# Designing an antibody Fv against a RelE/StbE toxin

The target is a type II toxin-antitoxin system mRNA interferase toxin of the RelE/StbE family.

Target sequence: MKMRYKERYTKLFLKDVKVIKKDKVLLDRLNKKIDQILENPEHYPPKRYELKGKRSAHVGSYVILFEVVGEIVIFYRYRHHDHVYK

Starting Fv, numbered sequentially along each chain: VH: QVQLQQSGPRLVRPSQTLSLTCAISGDSIKSSGFYWSWIRQSPSRGLEWLGRTYVSTNVRNDYAVSVKSRITVNPDTSRNQFTLQLNSVTPEDTALYYCARSNQWSRPGFGPFDYWGQGTLVTVSS VL: QSALTQPASVSGSPGQSITISCTGTSSDDEDFDDVSWYQQHPDKAPKVLLYEVSERPSGVSSRFSGSKSGNTASLTISGLQAEDQADYHCSSAGPGFSLVFGGGTKLTVL

Computed backbone of the complex, before any changes:
Amino acid sequence: MKMRYKERYTKLFLKDVKVIKKDKVLLDRLNKKIDQILENPEHYPPKRYELKGKRSAHVGSYVILFEVVGEIVIFYRYRHHDHVYK
Amino acid sequence: QVQLQQSGPRLVRPSQTLSLTCAISGDSIKSSGFYWSWIRQSPSRGLEWLGRTYVSTNVRNDYAVSVKSRITVNPDTSRNQFTLQLNSVTPEDTALYYCARSNQWSRPGFGPFDYWGQGTLVTVSS
Amino acid sequence: QSALTQPASVSGSPGQSITISCTGTSSDDEDFDDVSWYQQHPDKAPKVLLYEVSERPSGVSSRFSGSKSGNTASLTISGLQAEDQADYHCSSAGPGFSLVFGGGTKLTVL
């Protein structure tokens, strides 16, 4: 059996996704990107400074912020790129 | 029209494995956006969510902590069904077992369990 | 023991309004904004009435409404009818991405 990472969604991530819950096209894109991340999360370069340890992936105009902790990928945020810096 | 049809034995001996099957019609287990869950109900504990499977390019499963060491949920995409295996059962596992569908973006609560199987009463006794 | 507390029973007369509560037992739940409600008639599977506190699926009567205040969610049934006699369950997310159901409330229509 091929080992792969286990996903964990933070409360904020689920809130972010809820904003687009009626947009089936965006949800499909997000789902596909999550699968890609889980297959090879270390493909994505780690962030520096305040986000050290975290990684990001783009999905159109949105950014997924996540971290690899052992065999778990923790998904922190899913935000429009205009809001990535708070 | 989505329908969930359950099957499996109604009597299981203590220490054995409880196995149930949920066959899906009117939808595909590979449909994007849905989790496929097992839930049980007993008079003393009420409704209990046991676990779920999500099928995409990969299979993703989540299990309730109370049964995590004993439970397996297996999708079978070729038969459009999913199974529950609960190992090492005791009389405390006697319950009415349901399968159900929910939205994938739930922490089980985002979307409802909108379609349920008919239920299978499983008795665990010697 | 459920982490969500519901009254064991509630009763009302036809035409009245009744309310069923669902209270979280832990301070670990933040907004309590993911509550679902299910109706269950005898020998039948549960049927969803509300989700996300107050959202009603297509085909569910507007007599069913939901609200919350703090850690307590409420299901209100207006214009009570005989067929509303059933068990009612609430659910919410639990720890570790699990789901928790309340203990259930038996509604009797007198």

Nothing here is measured: every structure and every effect on binding is a computed prediction.

## 1. Heavy N58E and light F97E

How does predicted affinity change with heavy N58E and light F97E?

It falls, so the starting design remains the baseline. There, heavy N58 in CDR-H2 hydrogen-bonds to target E39, and light F97 in CDR-L3 rests against target R8. The mutant cannot be placed reliably. Repulsion from target E39 and the loss of an aromatic contact are both plausible causes.

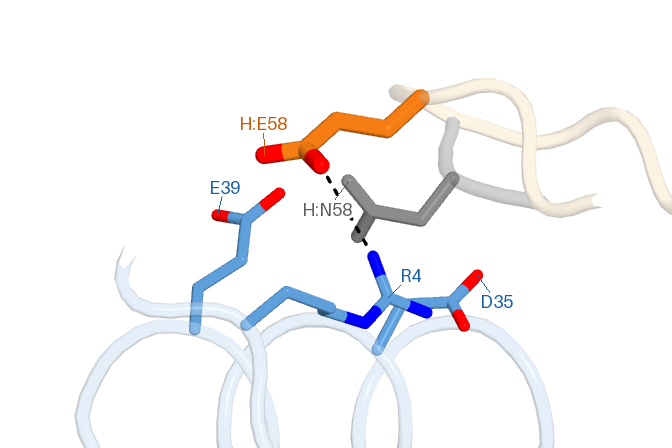
Heavy N58E with target R4, D35 and E39, showing the old side chain in gray, the new one in orange and target residues in blue. In every panel, a dashed line is a polar contact in that particular model; a bond that most other predictions lack is treated as absent in the text.

## 2. Heavy S32F and N58E

Should heavy S32F with N58E count as a gain of binding?

No, the pair is predicted to lose binding and is set aside. Heavy S32 in CDR-H1 only grazes target D28 and N31, and the mutant's placement is uncertain. Both mutants so far put an acid near target E39, which casts suspicion on heavy N58E without isolating it.

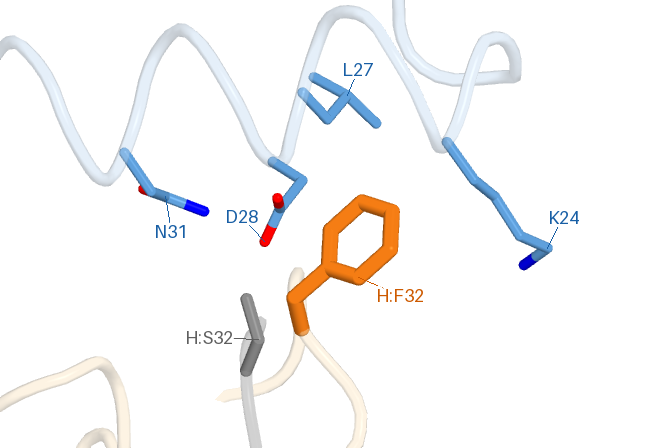
Heavy S32F with target K24, L27, D28 and N31.

## 3. Light E30Y

Is light E30Y better than the baseline, worse or the same?

About the same, by prediction, and it is not kept. Light E30 in CDR-L1 forms a salt bridge with target K11. The tyrosine instead hydrogen-bonds to the backbone of target Y9, while light D31 takes over the bridge, which may explain the even trade.

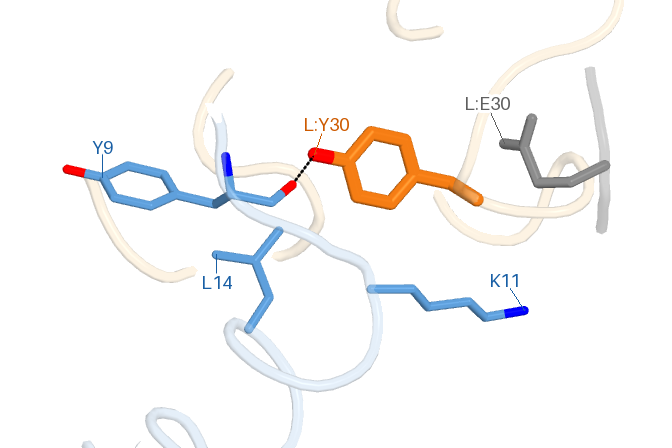
Light E30Y with target Y9, K11 and L14, the old binder laid onto the new pose.

## 4. Heavy W105G

What is the expected outcome of heavy W105G?

Probably diminished binding, so the baseline stands. Heavy W105 in CDR-H3 lies against target Y9, V17, L27, L30, N31 and I34, a largely hydrophobic patch. The mutant yields no dependable structure, but glycine has no side chain to cover this surface.

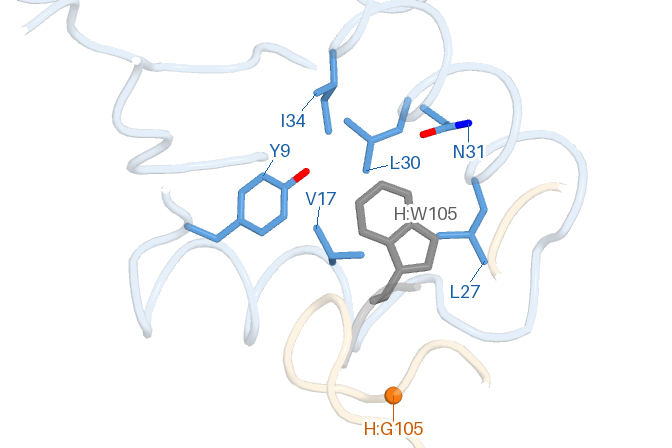
Heavy W105G with target Y9, V17, L27, L30, N31 and I34, the mutant laid onto the earlier pose.

## 5. Heavy Y54L and V59F, light D28M

Is combining heavy Y54L and V59F with light D28M an upgrade or a downgrade?

A large predicted upgrade, and all three enter the baseline. In CDR-H2, heavy L54 gives up the tyrosine's hydrogen bond to target N31, and heavy position 59 only brushes target R4 before and after. Light position 28 in CDR-L1 has no lasting contact in either form.

Elsewhere, heavy S32 meets target L27, heavy R60 reaches target I34 and the N31 backbone, and heavy D62 is no longer near the like-charged target E7. Heavy T57 loses a hydrogen bond to target D35. These shifts do not clearly explain so large a gain.

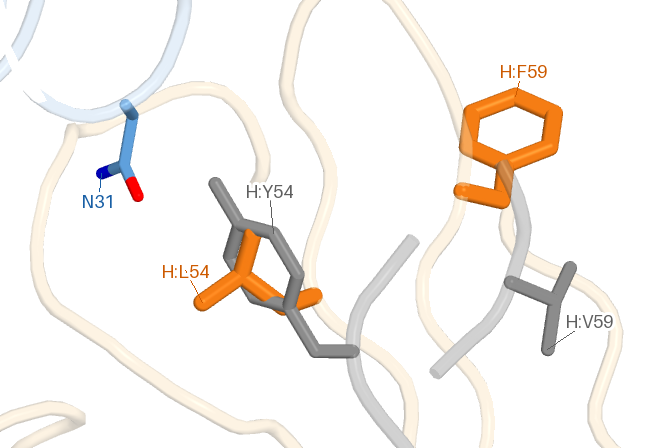
Heavy Y54L and V59F with target N31.

## 6. Heavy Q104R and W105F

If we swap in heavy Q104R and W105F, does the Fv hold on any differently?

Yes, it is predicted to hold on far better, and both join the baseline. Heavy Q104 in CDR-H3 hydrogen-bonds only to target N31. Arginine keeps that bond, adds one to target Y9 and forms salt bridges with target E7 and D35. Its long, positive side chain seems well suited to linking these acids, one on a strand and one on a helix.

Heavy F105 retains most of the tryptophan's hydrophobic patch, giving up target L14 and L27. This mutant alone cannot divide the credit.

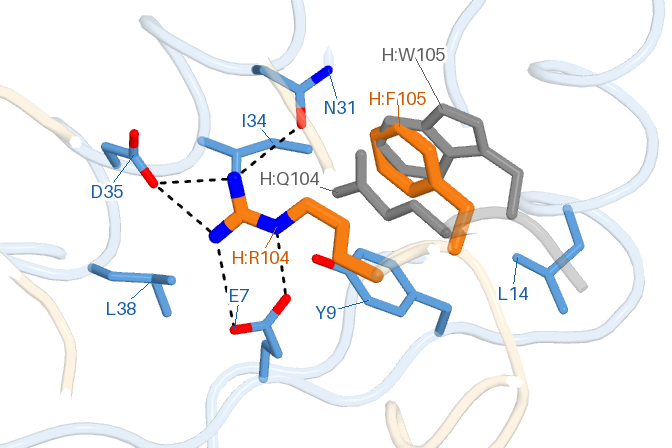
Heavy Q104R and W105F with target E7, Y9, L14, N31, I34 and D35.

## 7. Heavy R104L

What happens to predicted affinity with heavy R104L?

It falls sharply, and arginine stays. Leucine touches target E7 and Y9 but forms none of the salt bridges or hydrogen bonds. Heavy R60 also loses target L38 and the Y5 backbone. This single mutation suggests that nonpolar bulk cannot replace the polar network.

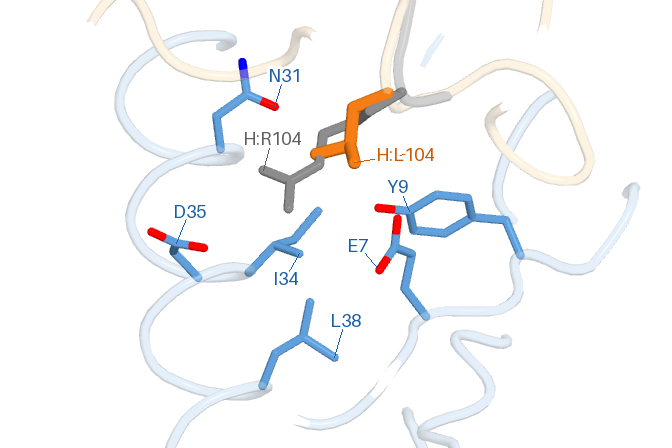
Heavy R104L with target E7, Y9, N31 and D35.

## 8. Heavy R104K and R107K, light F97M

Do heavy R104K and R107K with light F97M gain binding?

No, modelled binding drops steeply, and none is kept. Heavy K104 holds target N31 and D35 but misses E7 and Y9. In the same loop, heavy K107 loses the arginine's packing against target K11 while staying near its positive charge. Light M97 lacks the phenylalanine's contact with target K6. Charge alone may be insufficient at heavy 104, though any of these mutations could contribute.

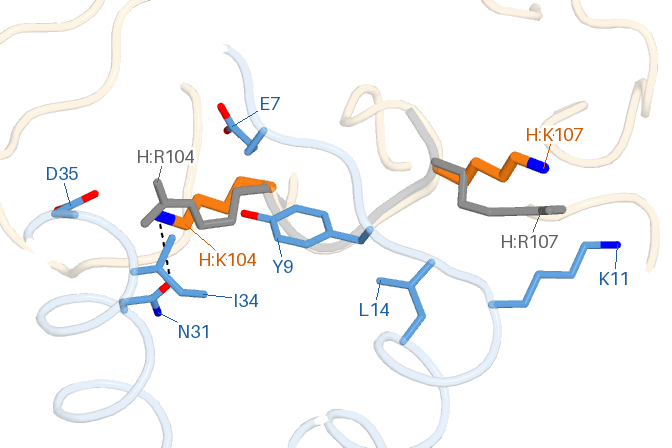
Heavy R104K and R107K with target E7, Y9, K11, N31 and D35.

## 9. Heavy R104Y and light E52I

How does heavy R104Y with light E52I compare with the baseline?

It is predicted to be far worse and is dropped. No trustworthy pose emerges. Light E52 in CDR-L2 only skims target L14 and K18, so the likelier cause is that neutral tyrosine cannot form salt bridges with target E7 and D35.

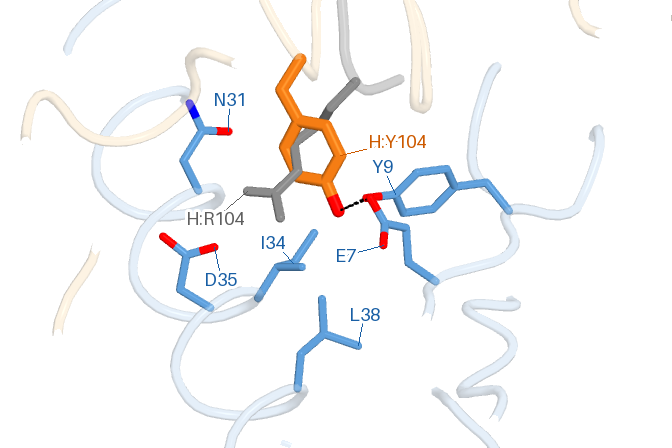
Heavy R104Y with target E7, Y9, N31 and D35.

## 10. Heavy S56P and R104H

What should we expect from heavy S56P and R104H?

Probably much weaker binding, so neither carries forward. The modelled complex is unreliable. Histidine is shorter than arginine and mostly uncharged, so it may fail to span target E7 and D35. Proline could also distort CDR-H2, where heavy S56 sits against target D35.

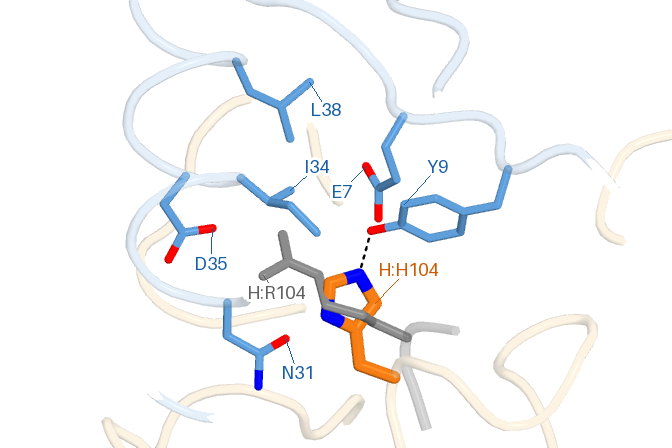
Heavy R104H with target E7, Y9, N31 and D35.

## 11. Heavy F105V

Is heavy F105V a step up or down?

A large predicted step down, so phenylalanine stays. Valine still touches target Y9 and F13 but no longer reaches V17, L30, N31 or I34. Neighboring heavy R104 also loses its hydrogen bond to target Y9. The patch appears to need size as well as hydrophobicity.

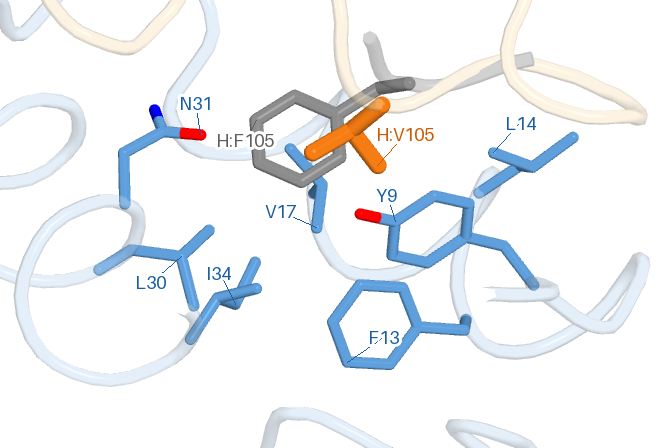
Heavy F105V with target Y9, F13, V17, L30, N31 and I34.

## 12. Heavy R60L and F105W

Do heavy R60L and F105W change the Fv's hold on the target?

Yes, its computed hold is far weaker, and the baseline stands. Tryptophan touches the same target residues as phenylalanine. In CDR-H2, heavy L60 rests against target R4, giving up the arginine's salt bridge to target E7, hydrogen bond to the Y5 backbone and contact with L38. That points toward heavy R60L, although a cost from the larger ring cannot be excluded.

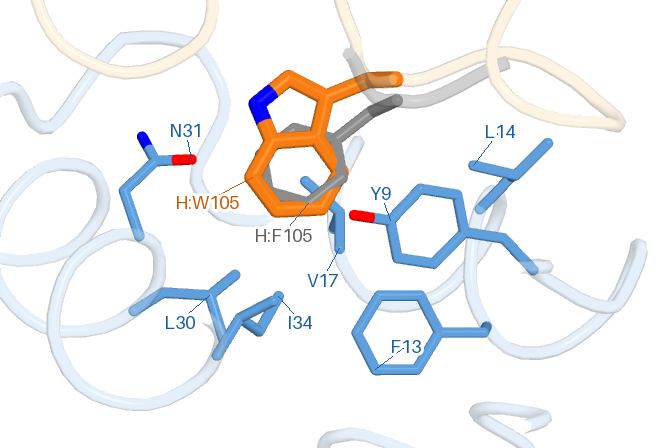
Heavy F105W with target Y9, F13, V17, L30, N31 and I34.

## 13. Heavy P108S

How does predicted affinity respond to heavy P108S?

It rises, and this mutant becomes the baseline. Heavy P108 in CDR-H3 leans on target R8, whereas serine hydrogen-bonds to it through the backbone. Heavy R107 gains hydrogen bonds to the backbone of target Y9, although light D33 loses a salt bridge with target K11. Replacing proline frees a backbone NH and may let the loop settle along the target strand.

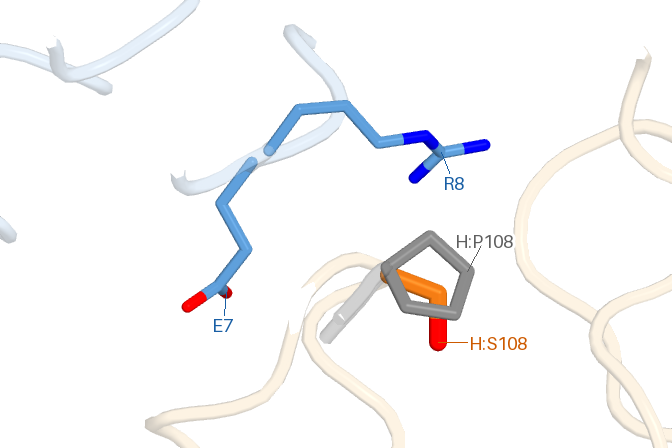
Heavy P108S with target E7 and R8.

## 14. Heavy R104G and light D29I

Is heavy R104G with light D29I a gain-of-binding mutant?

No, it shows a large predicted loss and is discarded. Glycine abandons the arginine's network, leaving only a faint contact with target Y9. In CDR-L1, light I29 loses the aspartate's salt bridge to target R8. Both mutations remove charge pairing, so both may matter.

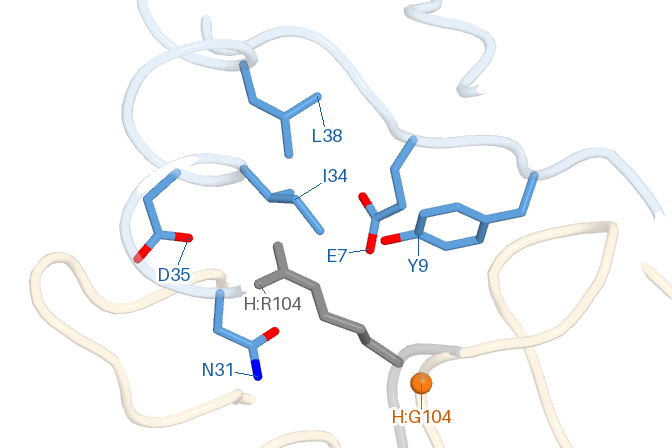
Heavy R104G with target E7, Y9, N31, I34 and D35.

## 15. Heavy N58S and R107S

Is heavy N58S with R107S better, worse or the same?

Predicted binding is about the same, so the baseline is retained. Heavy S58 replaces packing against target E39 with a hydrogen bond. Heavy S107 loses contact with target T10, K11 and L14, but keeps the backbone pairing with Y9 and adds a backbone hydrogen bond to R8. Light E52 and E55 gain salt bridges with target K11 and K18, respectively. These gains, and less repulsion near target K11, may offset the lost packing.

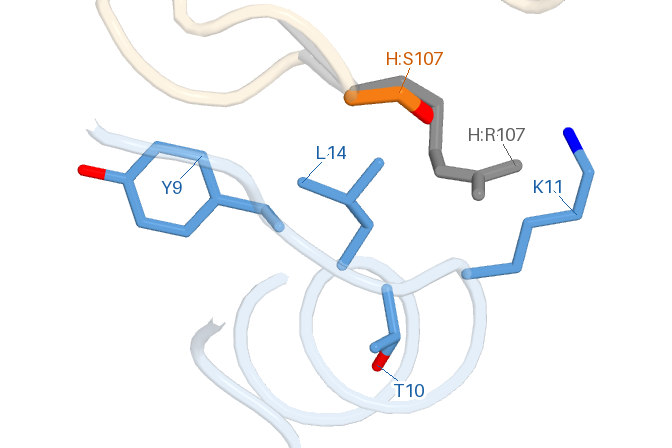
Heavy R107S with target Y9, T10, K11 and L14.

## What this target wants from a binder

The best design is mutant 13, predicted to bind far better than the start. It carries heavy Y54L, V59F, Q104R, W105F and P108S, plus light D28M.

Final sequence: VH: QVQLQQSGPRLVRPSQTLSLTCAISGDSIKSSGFYWSWIRQSPSRGLEWLGRTLVSTNFRNDYAVSVKSRITVNPDTSRNQFTLQLNSVTPEDTALYYCARSNRFSRSGFGPFDYWGQGTLVTVSS VL: QSALTQPASVSGSPGQSITISCTGTSSMDEDFDDVSWYQQHPDKAPKVLLYEVSERPSGVSSRFSGSKSGNTASLTISGLQAEDQADYHCSSAGPGFSLVFGGGTKLTVL

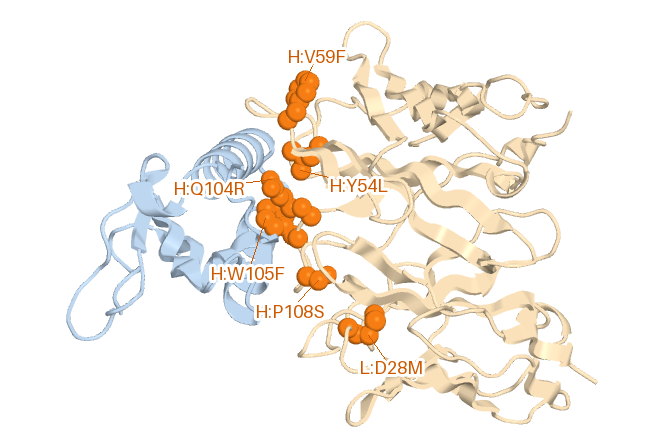
The final complex, with the target pale blue, the binder pale orange and side chains that differ from the start as orange spheres.

The predictions favor an interface centered on CDR-H3: arginine at heavy 104 to bridge target E7 and D35, an aromatic ring at heavy 105 (phenylalanine in the best design) to cover the hydrophobic patch, and serine over proline at heavy 108 for backbone bonding along target R8 and Y9. Less directly, they support keeping heavy R60 against target E7.

They disfavor small residues at heavy 105 and every tested mutant that replaces heavy R104, even with lysine. Glutamate at heavy 58, beside target E39, is also suspect. Light 30 and heavy 107 appear more tolerant, at least when other contacts compensate.